# Shaping a nanobody against an antibiotic biosynthesis monooxygenase

The target is an antibiotic biosynthesis monooxygenase from Alphaproteobacteria. The site spans helices and a strand, where hydrophobic patches lie among charged side chains. Structures and binding changes alike are computed from predicted interfaces, not measured.

Target sequence: MPFAITVDFELAEGAREEFLKLVKANAAASVRDEPGCSRFDVLTPRGVGGGGDRVFLYEIYDDRTAFEAHLRTPHFADFDSATRPLVRRKTVVEFDVSEGGAP

Starting nanobody: EVQLVESGGGLVQPGGSLRLSCAASGFSIILAYMAWFRQAPGKEREFVAESTPSGVTNYGASVVGRFTMSRDDSKNTVYLQMNSLRAEDTAVYYCAALTIFSPDLEYEYWGQGTLVTVSS

Here is the predicted structure of the unmutated complex.
Amino acid sequence: MPFAITVDFELAEGAREEFLKLVKANAAASVRDEPGCSRFDVLTPRGVGGGGDRVFLYEIYDDRTAFEAHLRTPHFADFDSATRPLVRRKTVVEFDVSEGGAP
Amino acid sequence: EVQLVESGGGLVQPGGSLRLSCAASGFSIILAYMAWFRQAPGKEREFVAESTPSGVTNYGASVVGRFTMSRDDSKNTVYLQMNSLRAEDTAVYYCAALTIFSPDLEYEYWGQGTLVTVSS
């Protein structure tokens, strides 16, 4: 059963440009290099209120074991180390995918 | 229920070695930053070592080169190998955890501590 992760980042002031560079590299490497990662979307809010300091991730893995493997990759290690001072808060939520969208 | 249980403290001579253990329950250490802190009498709590979910380890300046942190995922346990111990290392040592699900980036769970005394 597919396993989904959402992450809602609140960023430190002025961190947006550097954070987006780093998270996009992590996203690309995750889909490219991890057979168990089928999706890694990087989203920014539209509009005034939160657009500059909020980033949202939507990630899909084959199962929890695939997500745990993601945490051990060198691209995640690089991302985590470089972004820890850029993040004020993060909210991570796990989901089982109960129904996939149809084309 | 999250619990962290430290063990392995004791009395040791200067220059000696000691290995601390911290057994975790209620969460998987695979999904956590795990750390050791220490507090000597009359002093503020001091960062000693951290192991990230990706296996990166970080050390406080006062212990780098002498202490090694490791983890055993199959036993849900972290360790602190303390070598070349000095009197200044005398403290209560605490295990701490910050899970990836914690919204604040501060250590959320703490053990009761294990006493290490370095004395002749």

Numbering runs sequentially along each chain, without an antibody scheme. The binder's CDR1 and CDR2 loops face the target's helices, including Leu71, Ala77, Asp80 and Arg84, while CDR3 reaches the target strand around Arg89 and Lys90. Each design makes one binder substitution in the parent sequence, meaning the best design so far, and is ranked against it.

## 1. Leu31 to Trp

What happens when Leu31 in CDR1 becomes Trp?

Result: The design ranks far worse. Leu31 only grazes target Arg64, Phe67, Glu68 and Leu71, yet with Trp the binder cannot be placed reliably. There may be too little room for an indole ring.

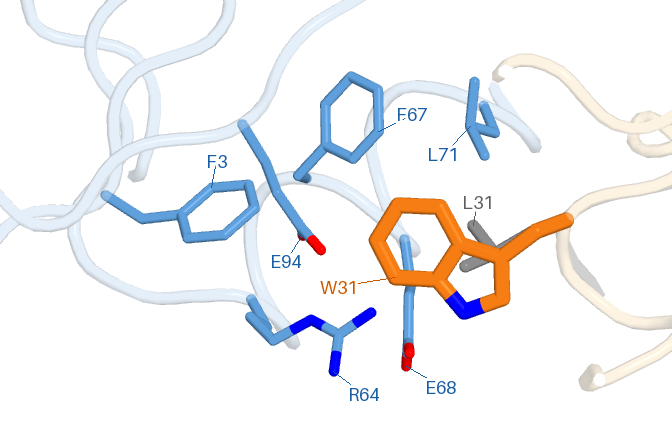
Leu31 to Trp, with the old side chain gray, the new one orange and target residues blue, including Arg64, Phe67, Glu68 and Leu71. Each close-up shows one of several predicted models, with close polar atoms joined by dashes; the description keeps to bonds found in a majority of the models.

## 2. Ser54 to Thr

How does Ser54 to Thr in CDR2 fare?

Result: It ranks far worse. Ser54 rests against target Ala77, and Thr leaves the binding geometry uncertain. Such sensitivity to an added methyl group suggests a tight fit.

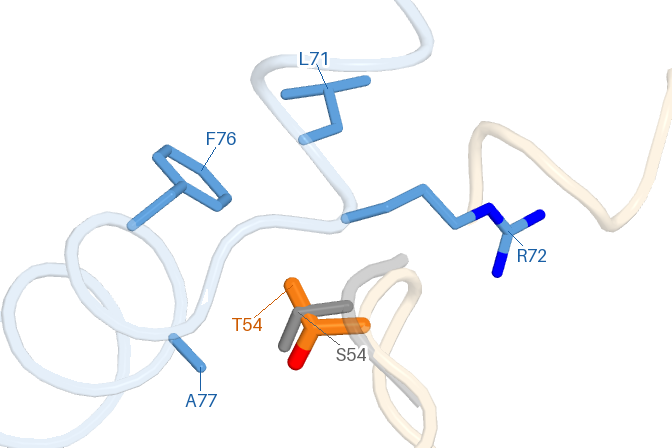
Ser54 to Thr beside target Leu71, Arg72, Phe76 and Ala77.

## 3. Thr52 to Arg

What does Arg do in place of CDR2's Thr52?

Result: This substitution ranks worse. Thr52 just brushes target Asp80, whereas Arg forms a salt bridge with it and a hydrogen bond to target Ser81. However, its positive charge sits near target Arg84, and binder Tyr33 loses its packing against that residue. These costs may outweigh the new bonds.

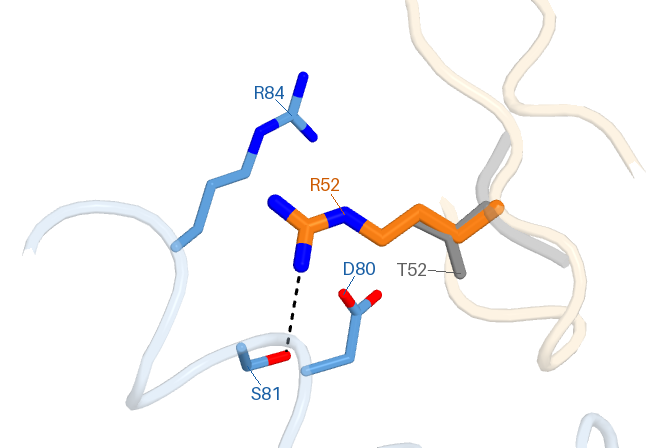
Thr52 to Arg with target Asp80, Ser81 and Arg84.

## 4. Pro103 to Trp

What follows from Pro103 to Trp in CDR3?

Result: The design ranks worse. The backbone of Pro103 hydrogen-bonds to that of target Lys90. Trp yields no dependable model of the complex, perhaps because proline shapes the loop for this pairing.

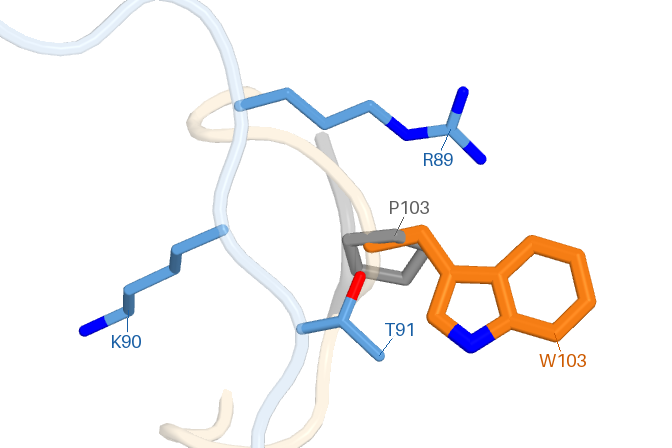
Pro103 to Trp near target Arg89, Lys90 and Thr91.

## 5. Asp104 to Ile

How does Ile compare with Asp104 in CDR3?

Result: The two rank about the same, and the parent sequence keeps Asp. A salt bridge with target Arg89 gives way to packing against it. Arginine has a nonpolar stem as well as a charged tip, so one contact may compensate for the other.

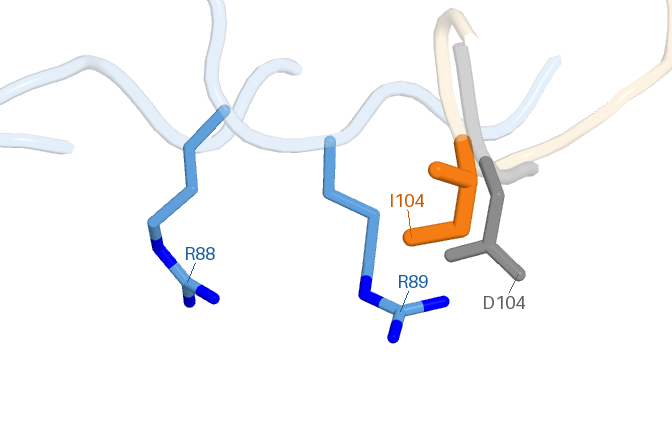
Asp104 to Ile with target Arg88 and Arg89.

## 6. Gly55 to Val

What happens when Gly55 in CDR2 becomes Val?

Result: The design ranks better, and Val55 enters the parent sequence. Gly has no consistent contact with the target, while Val lies against target Arg72. The added nonpolar surface probably extends the interface.

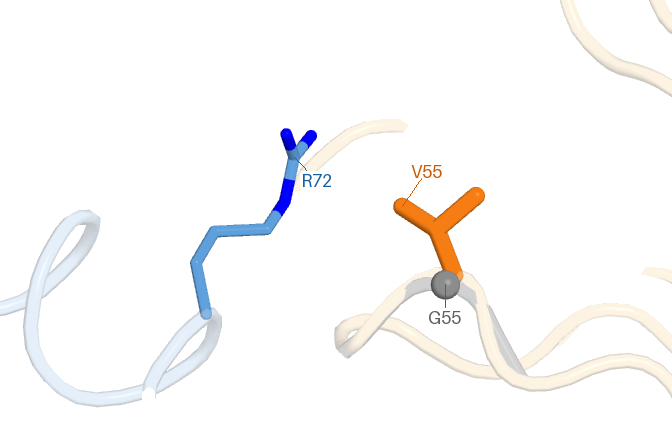
Gly55 to Val beside target Arg72.

## 7. Pro53 to Arg

How does CDR2 respond to Pro53 to Arg?

Result: Arg ranks far worse. Pro53 sits against target Leu71, and its backbone now hydrogen-bonds to target Arg72. The variant has no reliable placement, suggesting that a long, charged side chain suits this partly hydrophobic spot poorly.

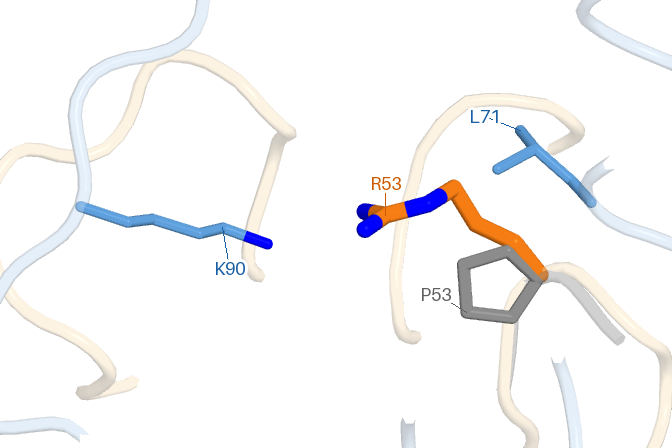
Pro53 to Arg, overlaid on the earlier design's pose, with target Leu71 and Lys90.

## 8. Tyr107 to Leu

What is the effect of Tyr107 to Leu in CDR3?

Result: The design ranks far worse. Tyr107 makes only glancing contact with target Arg84, and Leu makes no lasting contact. That small difference does not explain so large a drop.

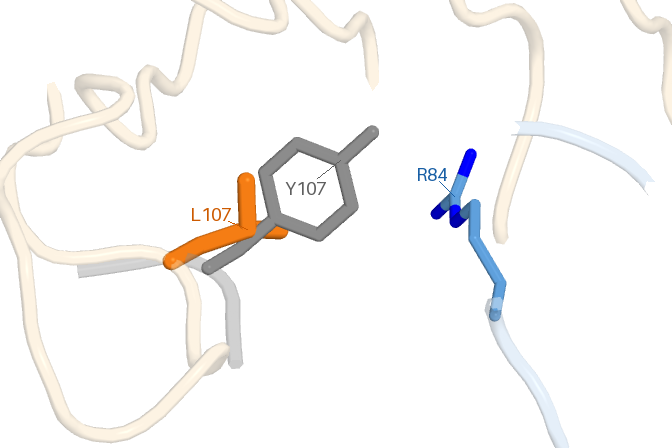
Tyr107 to Leu with target Arg84.

## 9. Pro103 to Lys

How does Lys fare in place of CDR3's Pro103?

Result: It ranks worse. Both residues lean on target Arg89, but Lys brings a like charge close to it and loses the backbone hydrogen bond with target Lys90. Either could contribute.

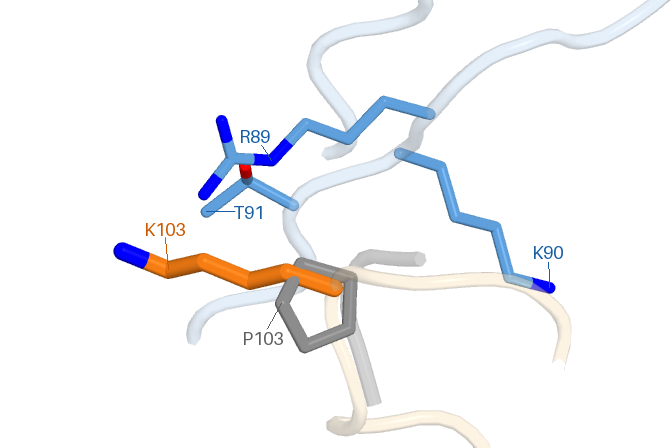
Pro103 to Lys near target Arg89, Lys90 and Thr91.

## 10. Ser54 to Thr

What does Ser54 to Thr do with Val55 now beside it?

Result: Again it ranks far worse. Here Ser54 hydrogen-bonds to the backbone of target Leu71 as well as touching target Ala77. Thr retains a hydroxyl, yet the predicted complex is uncertain, so its branch may crowd the helix.

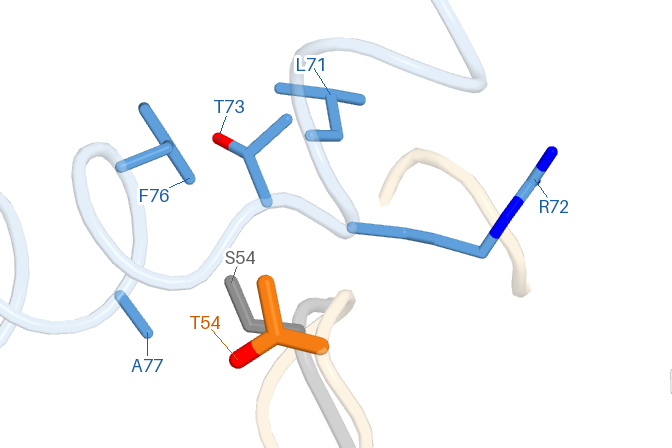
Ser54 to Thr among target Leu71, Arg72, Thr73, Phe76 and Ala77.

## 11. Pro53 to Gly

What if Pro53 in CDR2 becomes Gly?

Result: This design ranks far worse. Pro53 engages target Leu71 and Arg72, whereas Gly gives no trustworthy arrangement. Removing the side chain probably sacrifices nonpolar contact and loosens the loop.

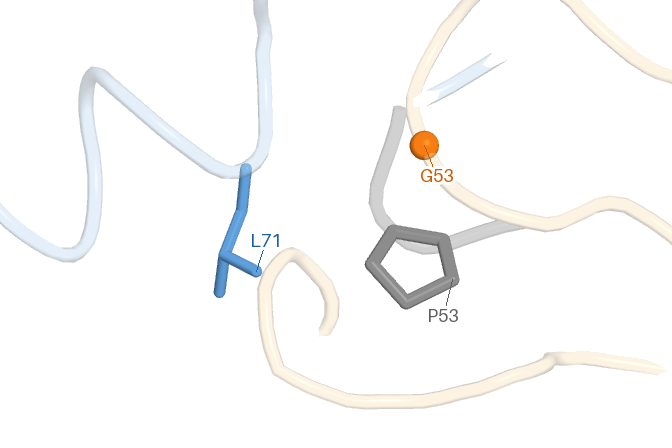
Pro53 to Gly beside target Leu71.

## 12. Ser54 to Glu

How does Glu compare with Ser54 in CDR2?

Result: Glu ranks far worse. Ser fits against target Ala77 and bonds to the backbone of target Leu71, but the variant cannot be docked with confidence. Together with Thr, this suggests that the position needs a small side chain.

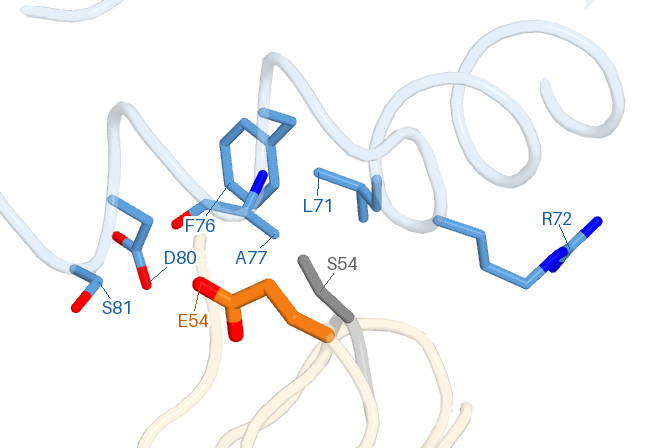
Ser54 to Glu with target residues including Leu71, Ala77 and Asp80.

## 13. Asp104 to Pro

What comes of Asp104 to Pro in CDR3?

Result: The substitution ranks worse. The salt bridge with target Arg89 disappears and, unlike Ile, Pro supplies no regular contact in exchange, which may account for the difference.

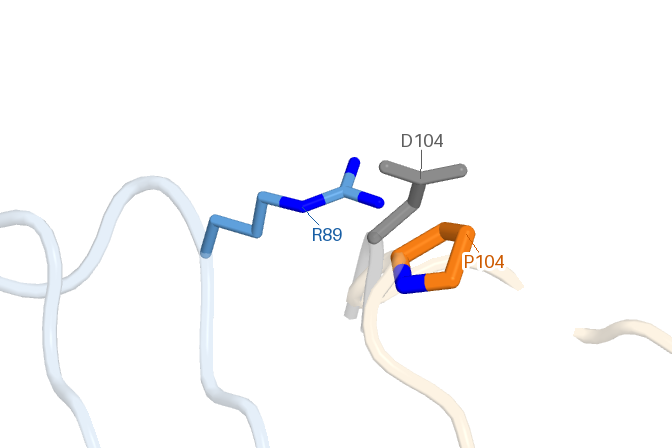
Asp104 to Pro with target Arg89.

## 14. Tyr33 to Phe

What happens when Tyr33 in CDR1 becomes Phe?

Result: The design ranks far worse. Tyr33 lies across target Asp80 and Arg84 and hydrogen-bonds to the former. Phe lacks only the hydroxyl, yet the binder's placement becomes uncertain, pointing to that bond as a likely anchor.

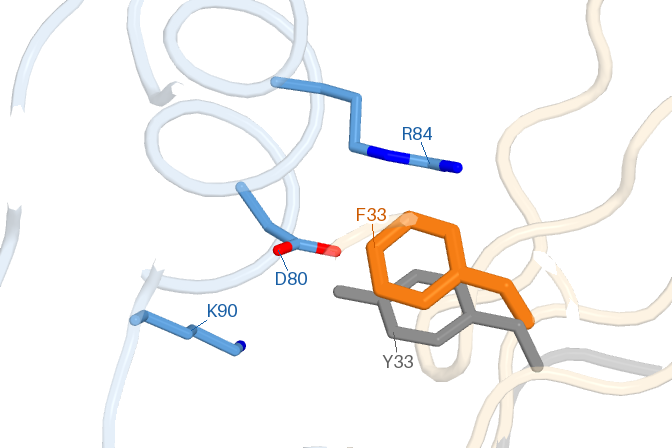
Tyr33 to Phe near target Asp80, Arg84 and Lys90.

## 15. Ser102 to Asn

How does Ser102 to Asn in CDR3 fare?

Result: It ranks better, so Asn102 joins Val55 in the parent sequence. Both the old and new residues merely skim target Lys90, and the contacts do not explain the gain.

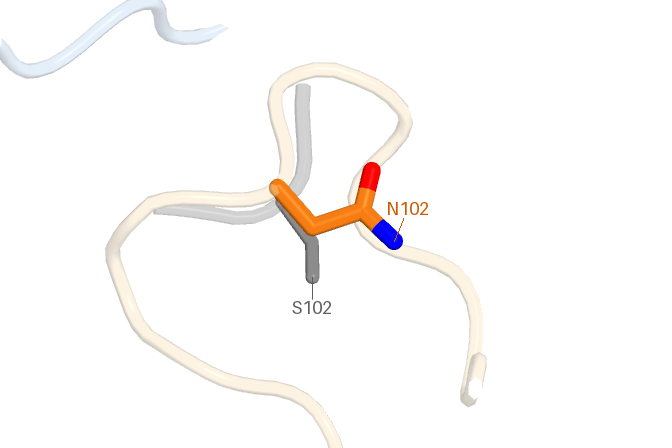
Ser102 to Asn, with no target residue close enough to be drawn.

## 16. Asp104 to Tyr

What does Tyr do in place of CDR3's Asp104?

Result: Tyr ranks worse. Like Ile, it trades the salt bridge with target Arg89 for packing, but binder Leu105 also loses its contact with target Lys90. The larger ring may displace its neighbor.

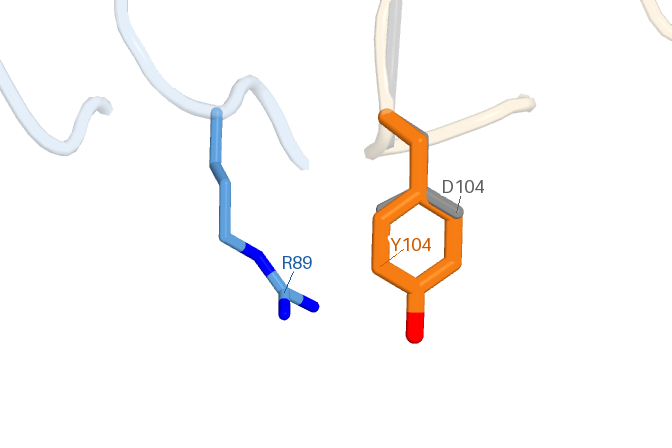
Asp104 to Tyr beside target Arg89.

## 17. Tyr33 to Lys

What is the effect of Tyr33 to Lys in CDR1?

Result: This design ranks far worse. Lys could in principle pair with target Asp80, but no convincing complex emerges. It lacks the ring and hydroxyl with which Tyr meets target Asp80 and Arg84, and the arginine may repel it.

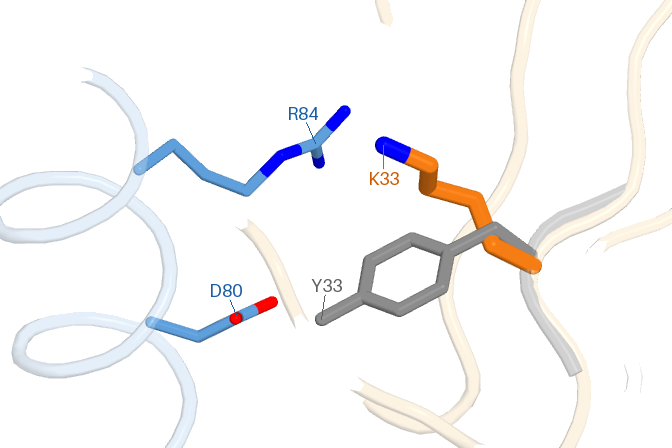
Tyr33 to Lys, overlaid on the earlier design's pose, with target Asp80 and Arg84.

## 18. Pro53 to Val

What if Pro53 in CDR2 becomes Val?

Result: The design ranks better, and Val53 is carried into the parent sequence. Val keeps the backbone hydrogen bond to target Arg72 and adds contact with target Phe76. A compact hydrophobic side chain seems to suit this aromatic patch in a way that Gly and Arg do not.

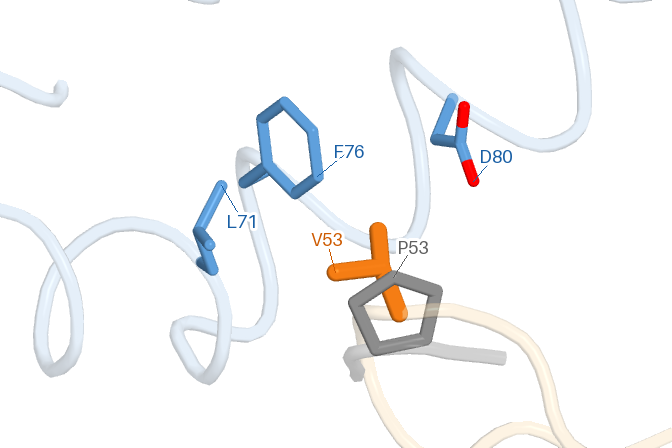
Pro53 to Val with target Leu71, Phe76 and Asp80.

## 19. Pro103 to Asp

How does Asp compare with Pro103 in CDR3?

Result: Asp ranks worse. It stays against target Arg89 and gains a salt bridge there, but loses the backbone hydrogen bond with target Lys90. Since Lys loses that bond too, backbone pairing probably matters more here than charge.

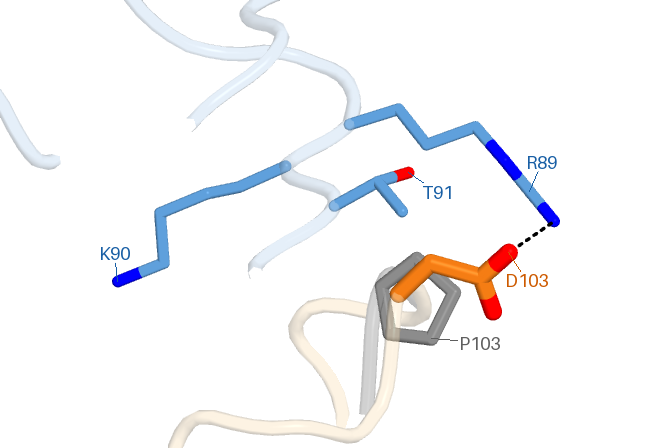
Pro103 to Asp near target Arg89, Lys90 and Thr91.

## What does this target want from a binder?

The best design combines Gly55 to Val, Ser102 to Asn and Pro53 to Val. It ranks far better than the start, and its interface is predicted with confidence.

Final sequence: EVQLVESGGGLVQPGGSLRLSCAASGFSIILAYMAWFRQAPGKEREFVAESTVSVVTNYGASVVGRFTMSRDDSKNTVYLQMNSLRAEDTAVYYCAALTIFNPDLEYEYWGQGTLVTVSS

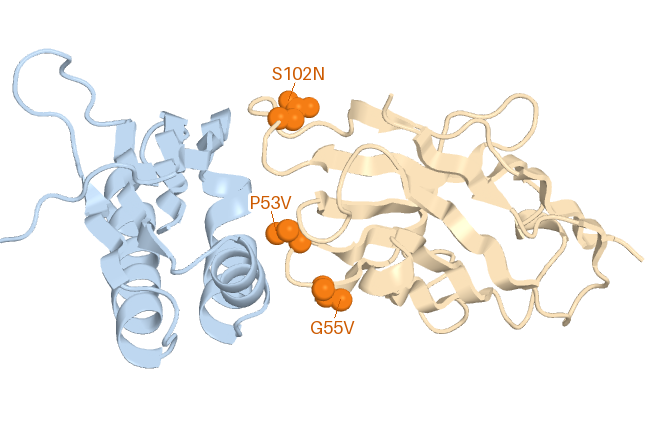
The final complex, with the target pale blue, the binder pale orange and side chains that differ from the start as orange spheres.

Along the helices, the predictions favor binder Tyr33, with its hydroxyl bonded to target Asp80, and a small Ser54 against target Ala77. On either side of that serine they favor compact hydrophobic residues: Val53 on target Phe76 and Val55 on target Arg72. Along the strand, they favor binder Pro103, paired with the backbone of target Lys90, and Asn102 beside it. Binder position 104 can meet target Arg89 with either Asp or Ile.

Other modelled contacts go untested. Binder Ile30 meets target Glu68, binder Ile100 meets target Phe67, binder Phe101 covers target Val92 and Glu94, and binder Leu105 rests on target Val87 and Lys90. Salt bridges link binder Glu50 to target Arg84 and binder framework Asp73 to target Arg72, although binder Arg71 puts a like charge near the latter.

The predictions argue against enlarging binder Leu31 or Ser54, replacing Tyr33, Pro103 or Tyr107, and putting Gly or Arg at 53 or Pro or Tyr at 104. They also disfavor new salt bridges that cost an existing contact, as with binder Arg52 and Asp103.